# Substitutions in an antibody Fv directed at a DUF1858 domain-containing protein

The target is a DUF1858 domain-containing protein from Chloroflexota.

Target sequence: MKDEIVAHSLPTSDMTVAEVLEYWPETVSVFQDFKTACVGCVMAPFDTMSDVARIYQLELSEIIEALHRAVKMADQDGGPATD

Starting Fv, numbered sequentially along each chain: VH: EVQLQESGPSLVKPSQTLSLTCSVTGDSITSGIWSWIRKFPGNKLEYMGYIGSTGSTYYHPSLKSRISITRDTSKNQYYLQLNSVTTEDTATYYCARSPNAYWGQGTSVTVSS VL: DIVLTQSPATLSVTPGDSVSLSCRASQSIGQRLHWYQQKSHESPRLLIKYANERLSGIPSRFSGSGSGTDFTLSINSVETEDFGMYFCQQTLELPATFGGGTKLEIK

Here is the predicted structure of the unmutated complex.
């Protein structure tokens, strides 16, 4: 078991799009928002978060923070959806 | 280091079910995406499908009526079943972890009377 | 399905030659093109990911280029250990299809 997936309980830059969506389905809105904001951008299932940032010249930290926010909001009692 | 090893019969008769096992060491199959890929005579590779972290599956559309990918997390193994095989299913079968930097050695399966 | 067409089917070369292998996609796949080497009786080995990113441990004589639909794997000064099959794979969408391969063989 990869320590980053289990030990941190949050998405990491080394995880693929498919892994993040499977383990934290609530992150789907982050990927949908990215697709809406970036015409022609595609989140391929085997891309890591680092790959996405590099391919599209995006700030990796911003992507990771958005994913973490979505995960944390899903853990909260009654928190609003961020999409 | 992640290591994958295929096992199963090398000869299967037409119309029977091909059953293969992938034994994984160095990481848990409850993390990541675990694929089956085959190489036909003549060097054509085909992506067959995967089983993901939660046990959800994807199957190549041309195979989905005959294929099943399952797992046993307590043994850290995942499995391929391919029903109703024909001689056209003769191939070397690989298990692989996505992204596909980790491959098993491959197992050769012949479908013949 | 996205079709990948590799050419030529066979390259016959002498060690020391430099070669280029082509992979063309039926639609744009951005940079989601990966190159594998497969020697006889071995499993595929990933050489280049995302069109141009050489994996750790892969000799610098291997390089990749291209984006969109046209991709090239280059081998500068082929060594005897380089002979074998080369496959490209796209991962833009499932199924993650492979090209038909290029055989690199000794002349």
């Amino acid at each position: 078991m990869k320590d980053e997936i289990v030990a941190h309980s949050l998405p990491t830059s080394d995880m693929t799009v498919a892994e993040v969506l499977e383990y934290w389905p609530e992150t789907v809105s982050v990927f949908q928002d990215f697709k809406t904001a970036c015409v022609g951008c595609v989140m391929a299932p085997f891309d890591t978060m680092s790959d996405v940032a590099r391919i599209y010249q995006l700030e990796l930290s911003e992507i990771i923070e958005a994913l973490h926010r979505a995960v944390k909001m899903a853990d909260q009692d009654g928190g609003p959806a961020t999409d | 280091e992640v290591q994958l090893q295929e096992s199963g019969p090398s000869l299967v008769k037409p119309s029977q079910t091909l059953s293969l096992t992938c034994s994984v060491t160095g990481d848990s199959i409850t993390s990541g995406i675990w694929s089956w890929i085959r190489k036909f005579p003549g060097n054509k590779l085909e992506y067959m499908g995967y089983i993901g972290s939660t046990g959800s599956t994807y199957y190549h559309p041309s195979l989905k009526s005959r294929i099943s990918i399952t797992r046993d997390t307590s043994k850290n193994q995942y499995y391929l079943q391919l029903n109703s095989v024909t001689t056209e299913d003769t191939a070397t079968y690989y298990c692989a972890r996505s992204p596909n930097a980790y491959w098993g050695q491959g197992t050769s399966v012949t479908v013949s009377s | 399905d996205i079709v990948l067409t590799q050419s030529p089917a066979t390259l016959s070369v002498t060690p020391g030659d430099s070669v280029s292998l082509s992979c063309r996609a039926s639609q744009s796949i951005g940079q989601r093109l990966h190159w594998y080497q497969q020697k006889s009786h071995e499993s595929p080995r990933l050489l280049i990911k995302y069109a141009n990113e050489r994996l750790s441990g892969i000799p610098s004589r291997f390089s990749g280029s291209g984006s969109g639909t046209d991709f090239t794997l280059s081998i500068n000064s082929v060594e005897t250990e380089d002979f074998g099959m080369y496959f490209c794979q796209q991962t833009l969408e499932l199924p993650a299809t492979f090209g038909g391969g290029t055989k690199l063989e000794i002349k």

All structures and binding changes described here are computed predictions for each variant, not measurements.

## 1. VH Thr54 to serine and VL Leu94 to threonine

This mutant has serine in place of VH Thr54, which lies against target Glu22 and hydrogen-bonds to it, and threonine in place of VL Leu94, which contacts target Phe46. As modeled, the pair appears to impair binding severely, and the starting design remains the parent. The mutant cannot be placed reliably on the target. A shorter, more polar side chain may suit the Phe46 ring poorly, but the two effects cannot be separated.

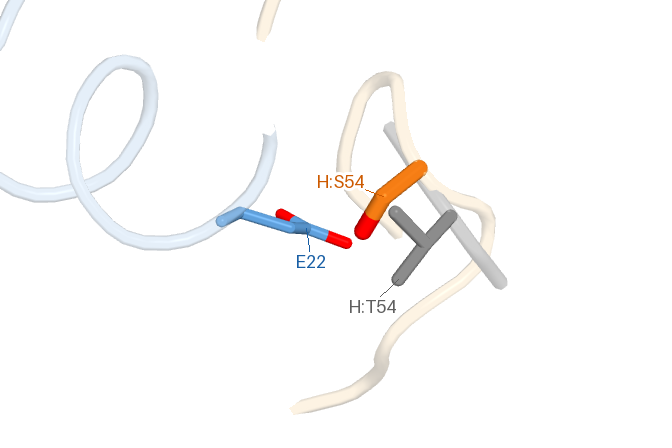
Serine in place of VH Thr54 near target Glu22, overlaid on the parent's pose, with the old side chain gray, the new one orange and the target blue. Dashes in these pictures mark polar contacts in a single prediction; only those that persist from model to model count as bonds in the text.

## 2. VH Thr57 to lysine

Lysine is introduced in place of VH Thr57, a CDR-H2 residue with no consistent target contact. The substitution produces essentially unaltered predicted binding and is not retained. Lysine also forms no lasting contact, which probably explains why its charge adds nothing.

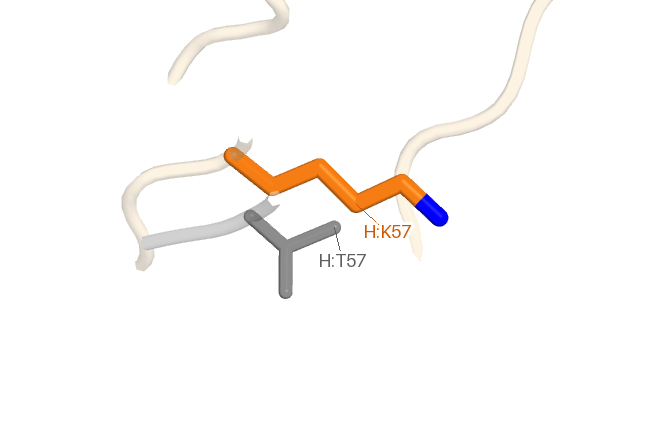
Lysine in place of VH Thr57, with no target residue near enough to show.

## 3. VH Asp27 to serine and VH Gly52 to threonine

The mutant carries serine in place of VH Asp27, which does not steadily engage the target, and threonine in place of VH Gly52, which grazes target Glu22. When introduced together, they are predicted to weaken binding greatly, and both are discarded. No dependable complex emerges. Threonine branches at its β-carbon and might crowd the loop beside Glu22, although a contribution from position 27 cannot be excluded.

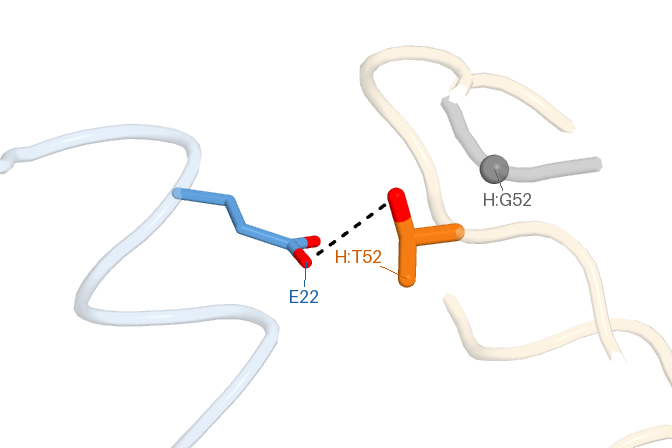
Threonine in place of VH Gly52, beside target Glu22.

## 4. VL Tyr50 to lysine

Lysine is set in place of VL Tyr50. This CDR-L2 tyrosine hydrogen-bonds to target Asp47 and Asp51 and rests against both, as well as against target Ile55. When the substitution is modeled, the complex is strongly destabilized, so the parent stands. The binding geometry is uncertain. A positive charge might seem suited to two aspartates, but a flexible lysine presumably cannot replace the broad packing surface of the ring.

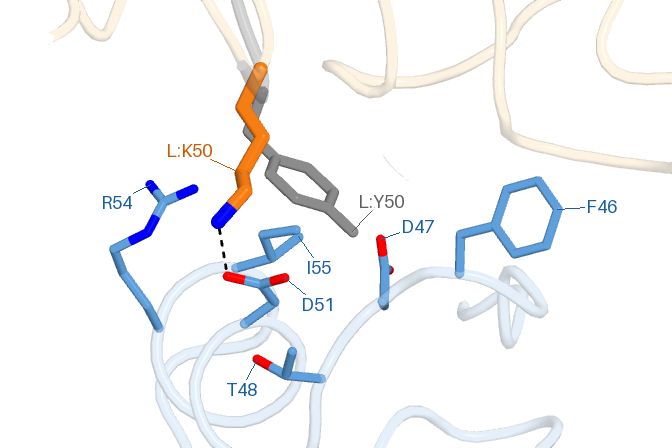
Lysine in place of VL Tyr50, with target residues including Asp47, Asp51 and Ile55.

## 5. VL Tyr50 to alanine

Alanine in place of VL Tyr50 leaves a methyl group where the phenol meets target Asp47, Asp51 and Ile55. Predicted binding after this change is much weaker, and tyrosine stays. No reliable placement is obtained, but the likely cost is the loss of both the hydrogen bonds and the ring's packing.

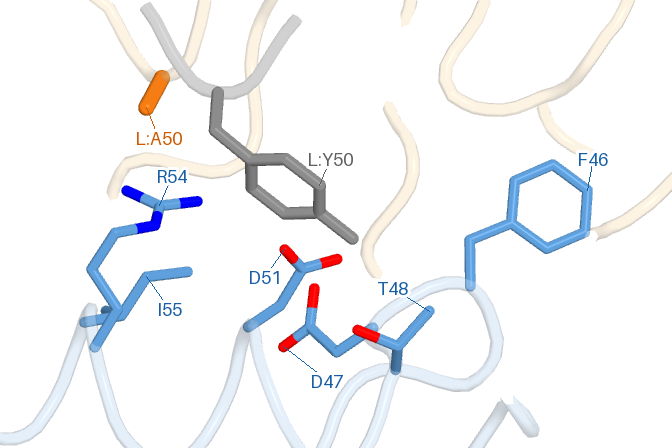
Alanine in place of VL Tyr50, facing target Asp47, Asp51 and Ile55.

## 6. VL Tyr50 to arginine

Arginine in place of VL Tyr50 offers a flat, charged group to the tyrosine's partners, target Asp47, Asp51 and Ile55. In the model it appears to impair binding, and the parent is kept. Again the contacts cannot be assigned with confidence. The penalty is smaller than with lysine or alanine, perhaps because the guanidinium group partly imitates a planar, hydrogen-bonding ring.

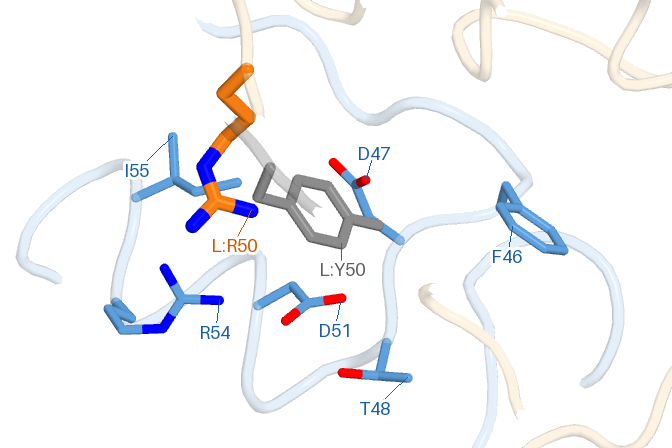
Arginine in place of VL Tyr50, near target Asp47, Asp51, Arg54 and Ile55.

## 7. VH Gly52 to serine

This mutant has serine in place of VH Gly52, whose contact with target Glu22 is marginal. The result is about the same predicted binding, and glycine is retained. Serine does form a hydrogen bond to Glu22, but the gain may be offset by the cost of stripping water from both groups.

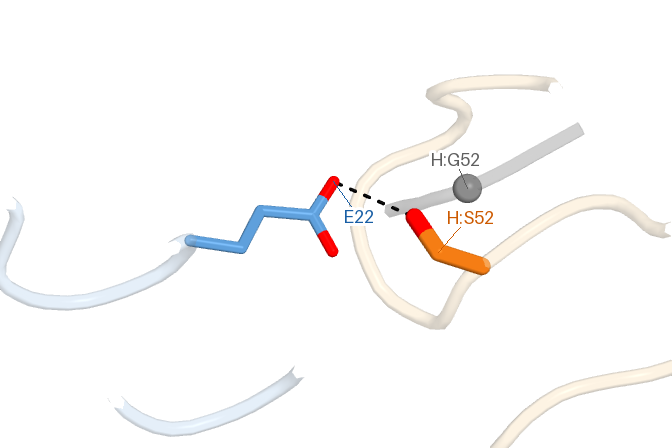
Serine in place of VH Gly52, next to target Glu22.

## 8. VL Arg32 to histidine

Histidine is introduced in place of VL Arg32 in CDR-L1. On the target, the arginine forms a salt bridge with Asp47, touches Ala44, and hydrogen-bonds to Tyr56 and the Val42 backbone. In this binder, the substitution improves predicted binding, and the mutant becomes the parent.

Histidine makes only a hydrogen bond to target Asp47, while VH Ser53 gains contact with target Tyr23. The shorter list of local contacts does not explain the improvement. Possibly the compact ring satisfies Asp47 at a lower cost than immobilizing and desolvating a long, charged side chain.

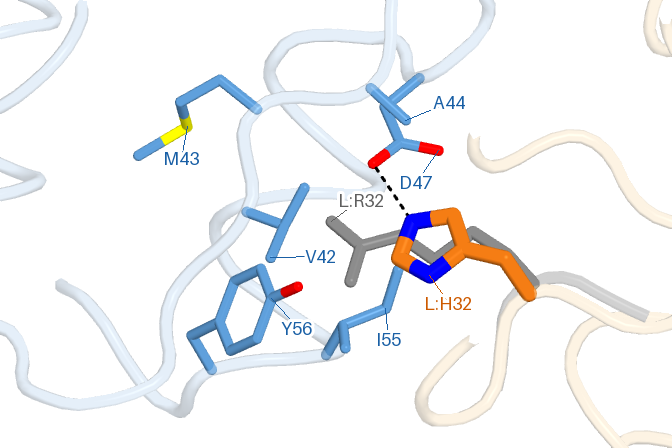
Histidine in place of VL Arg32, among target Val42, Ala44, Asp47 and Tyr56.

## 9. VH Thr54 to alanine

The mutant has alanine in place of VH Thr54, which in this parent lies against target Glu22 and Tyr23 and hydrogen-bonds to Glu22 through both backbone and side chain. When this change is modeled, the complex is stabilized, and alanine is carried forward.

The hydroxyl's bond disappears, but the backbone bond and the packing persist. In addition, the VH Gly55 backbone now bonds to target Glu22, VH Ser56 packs against that glutamate, and VH Ser53 meets target Glu19. A smaller side chain may let CDR-H2 settle more closely around the Glu22 carboxylate.

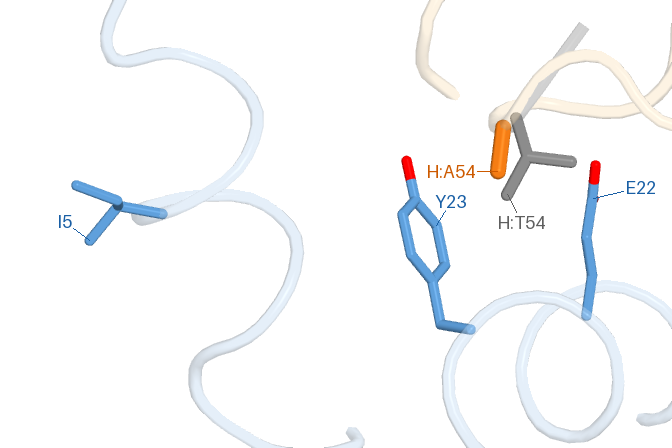
Alanine in place of VH Thr54, with target Ile5, Glu22 and Tyr23.

## 10. VH Tyr50 to arginine and VH Ser53 to tyrosine

Arginine in place of VH Tyr50 is combined with tyrosine in place of VH Ser53. Tyr50 contacts target Phe46, whereas Ser53 touches target Glu19 and Tyr23 and makes a backbone hydrogen bond to target Glu22. Binding afterward is predicted to be far weaker, and neither substitution is kept. The mutant has no well-defined binding mode. A charge beside the nonpolar Phe46 ring, excess bulk at position 53, or both could be responsible.

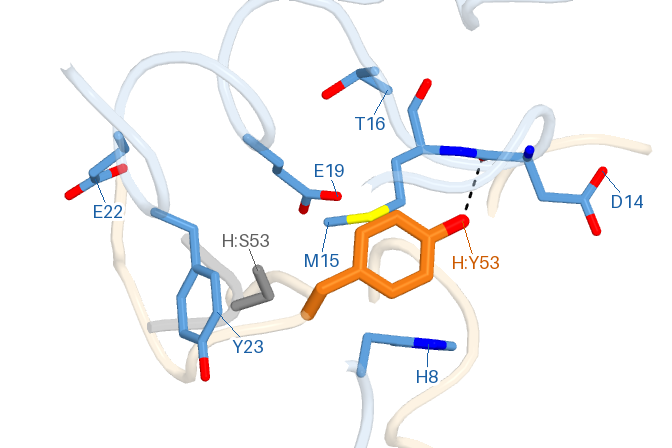
Tyrosine in place of VH Ser53, with target residues including Glu19, Glu22 and Tyr23.

## 11. VH Ser31 to tryptophan

Tryptophan is put in place of VH Ser31, a CDR-H1 residue that only brushes target Glu19. The modeled substitution appears to leave binding largely unaffected and is not adopted. The indole reaches target Met15, but this apparently peripheral contact may bury too little surface to matter.

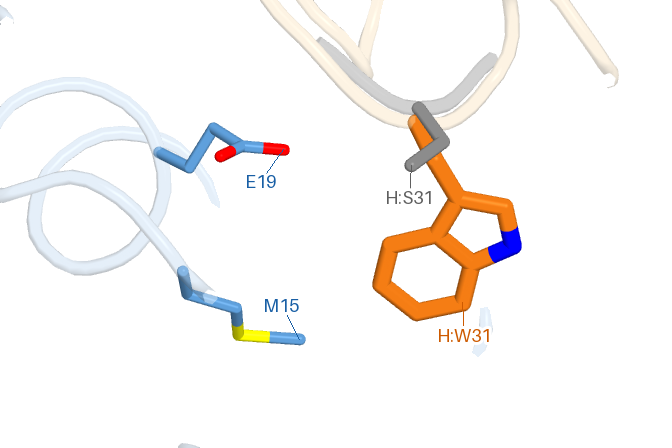
Tryptophan in place of VH Ser31, near target Met15 and Glu19.

## 12. VH Gly52 to leucine and VH Ser98 to tyrosine

This mutant has leucine in place of VH Gly52, which scarcely reaches target Glu22, and tyrosine in place of VH Ser98, a CDR-H3 residue adjoining target Phe46. Together they produce tighter predicted binding, and both pass into the parent.

Leucine packs against target Ala18 and Glu22, and tyrosine maintains the contact with Phe46. VH Pro99 gains contact with target Thr16, while VH Ser53 loses its packing against target Glu19. Leucine plausibly fills space along the target helix, and tyrosine may give Phe46 a broader, aromatic partner, but neither can be credited alone.

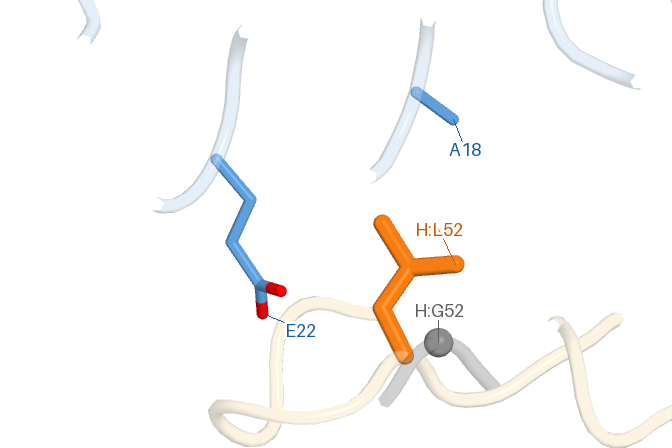
Leucine in place of VH Gly52, with target Ala18 and Glu22.

## 13. VH Ser53 to arginine

Arginine is set in place of VH Ser53, which now hydrogen-bonds to target Glu19 and touches target Tyr23. Introduced into this parent, it sharply impairs predicted binding and is rejected. Arginine keeps the Tyr23 contact but bonds to target His8 instead of Glu19, forming no salt bridge with the nearby glutamates. The position seems to suit a small polar residue better than a long cation.

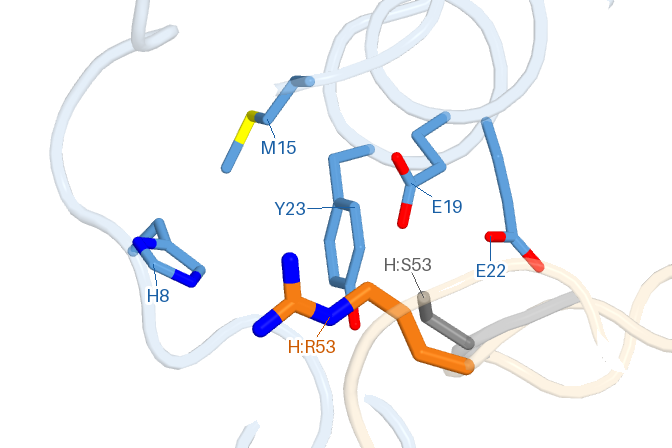
Arginine in place of VH Ser53, among target His8, Glu19, Glu22 and Tyr23.

## 14. VH Ser31 to tryptophan alongside VH Leu52 and Tyr98

Tryptophan in place of VH Ser31 is examined in the current parent, where the serine still only skims target Glu19. The modeled complex is about as stable as before, so serine remains. The indole contacts both target Met15 and Glu19, suggesting again that added packing here is worth little.

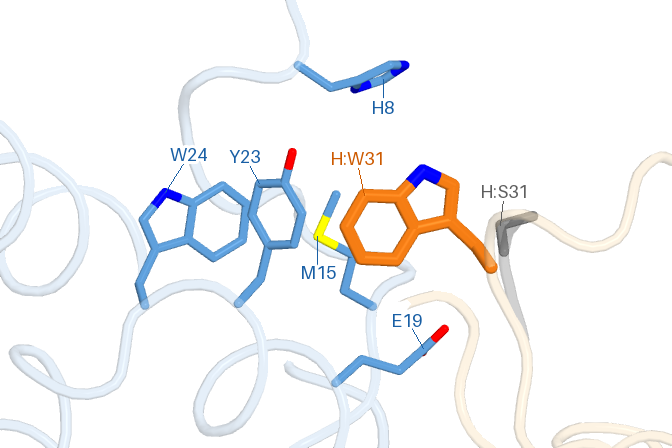
Tryptophan in place of VH Ser31, with target His8, Met15, Glu19, Tyr23 and Trp24.

## 15. VH Leu52 to isoleucine

The mutant carries isoleucine in place of VH Leu52, which rests on target Ala18 and Glu22. Computed binding after the exchange is weaker, and leucine is kept. Isoleucine preserves both contacts and adds target Glu19, so lost partners are not the explanation. Branching next to the backbone may strain the loop, which would also fit the threonine in mutant 3.

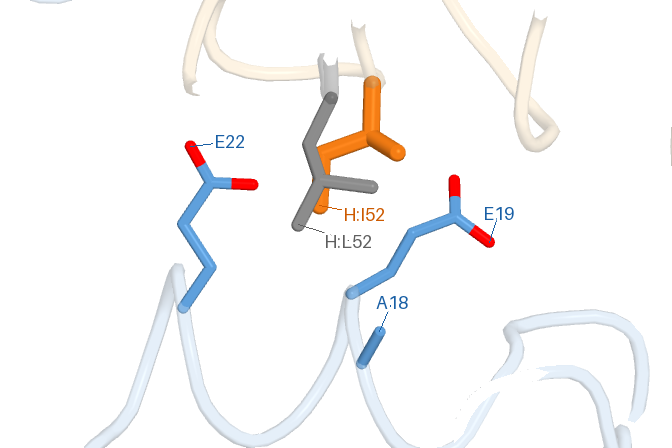
Isoleucine in place of VH Leu52, beside target Ala18, Glu19 and Glu22.

## 16. VL Ala51 to valine

Valine is modeled in place of VL Ala51, a CDR-L2 residue lacking any persistent target contact. It appears to leave predicted binding essentially unchanged and is not carried forward. Valine does not engage the target either, and its extra bulk is presumably accommodated within the antibody.

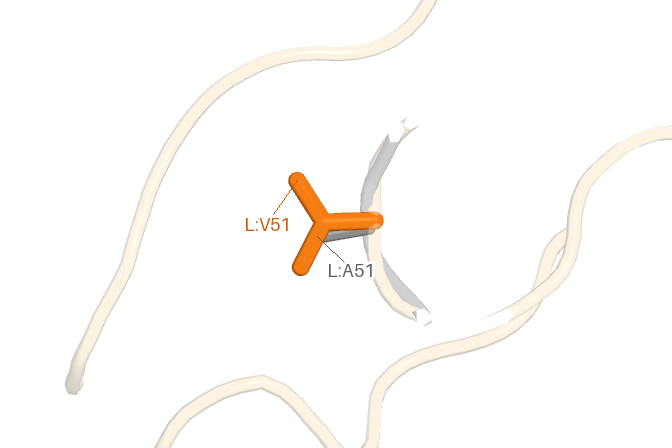
Valine in place of VL Ala51, with no target residue within drawing range.

## 17. VL His32 to arginine

Arginine in place of VL His32, which hydrogen-bonds to target Asp47, returns this position to its starting residue. The reversion produces weaker predicted binding, and histidine stays. Arginine recovers the salt bridge with Asp47 and the contacts with target Val42, Ala44 and Tyr56, and VL Lys49 no longer sits close to the like-charged target Arg54. These seemingly favorable changes do not account for the outcome, but the preference for histidine now holds in two backgrounds.

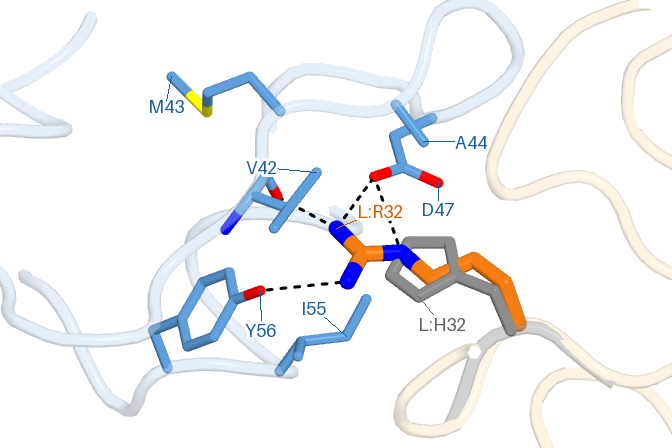
Arginine in place of VL His32, among target Val42, Ala44, Asp47 and Tyr56.

## 18. VH Ser31 to tryptophan and VH Gly55 to serine

Tryptophan in place of VH Ser31, which lightly touches target Glu19, is paired with serine in place of VH Gly55, whose backbone bonds to target Glu22. When introduced together, they have little net effect on predicted binding, and the parent is retained.

Tryptophan spreads across target His8, Met15, Glu19, Tyr23 and Trp24, but Ser55 hardly reaches Glu22. VH Ala54 and Ser56 also lose their backbone bonds to Glu22, and VH Ser53 loses its bond to Glu19. The wider packing may compensate for a loosened CDR-H2 network.

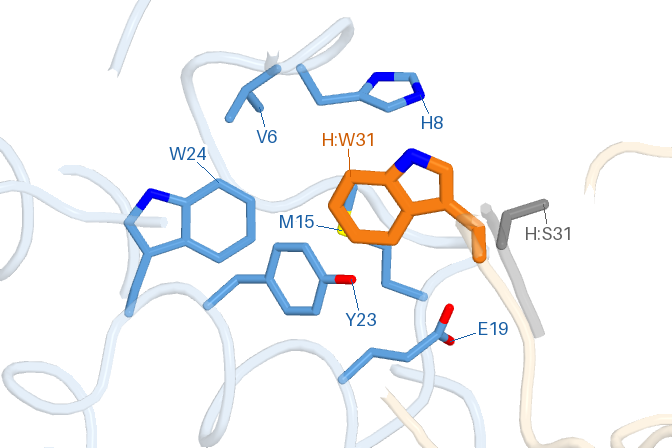
Tryptophan in place of VH Ser31, with target Val6, His8, Met15, Glu19, Tyr23 and Trp24.

## The resulting design and the target's preferences

The best design is mutant 12, which combines VH Leu52, Ala54 and Tyr98 with VL His32. Its predicted binding is far stronger than that of the starting Fv, and its interface is modeled with confidence.

Final sequence: VH: EVQLQESGPSLVKPSQTLSLTCSVTGDSITSGIWSWIRKFPGNKLEYMGYILSAGSTYYHPSLKSRISITRDTSKNQYYLQLNSVTTEDTATYYCARYPNAYWGQGTSVTVSS VL: DIVLTQSPATLSVTPGDSVSLSCRASQSIGQHLHWYQQKSHESPRLLIKYANERLSGIPSRFSGSGSGTDFTLSINSVETEDFGMYFCQQTLELPATFGGGTKLEIK

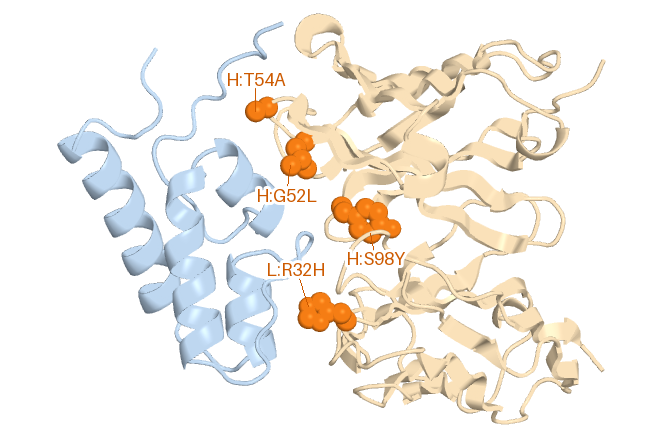
The whole final complex, with the target pale blue, the Fv pale orange and side chains that differ from the start as orange spheres.

The predictions favor an aromatic and largely nonpolar surround for target Phe46, supplied here by VH Ile33, Tyr47, Tyr50 and Tyr98 and VL Thr91, Leu94 and Ala96. At target Asp47 and Asp51, they favor hydrogen-bonding rings: tyrosine at VL 50 for both, and histidine at VL 32 for Asp47. Nearby, VL Glu53 forms a salt bridge with target Arg54, although its contribution is untested.

Along the target helix bearing Ala18, Glu19 and Glu22, the preferred CDR-H2 has leucine at VH 52, whose benefit is seen in combination with VH Tyr98. Small residues follow it: serine at 53 to bond with Glu19, then alanine, glycine and serine at 54 to 56, whose backbone holds Glu22.

The predictions argue against replacing VL Tyr50, against β-branching at VH 52 and against bulk at VH 53. They also discourage adding lysine or arginine simply because the target surface is acidic, since no such mutant improves on its parent. Tryptophan at VH 31 and the changes at VH 57 and VL 51 offer no clear gain. Overall, fit and hydrogen-bond placement appear to matter more to predicted binding than added charge or a longer list of contacts.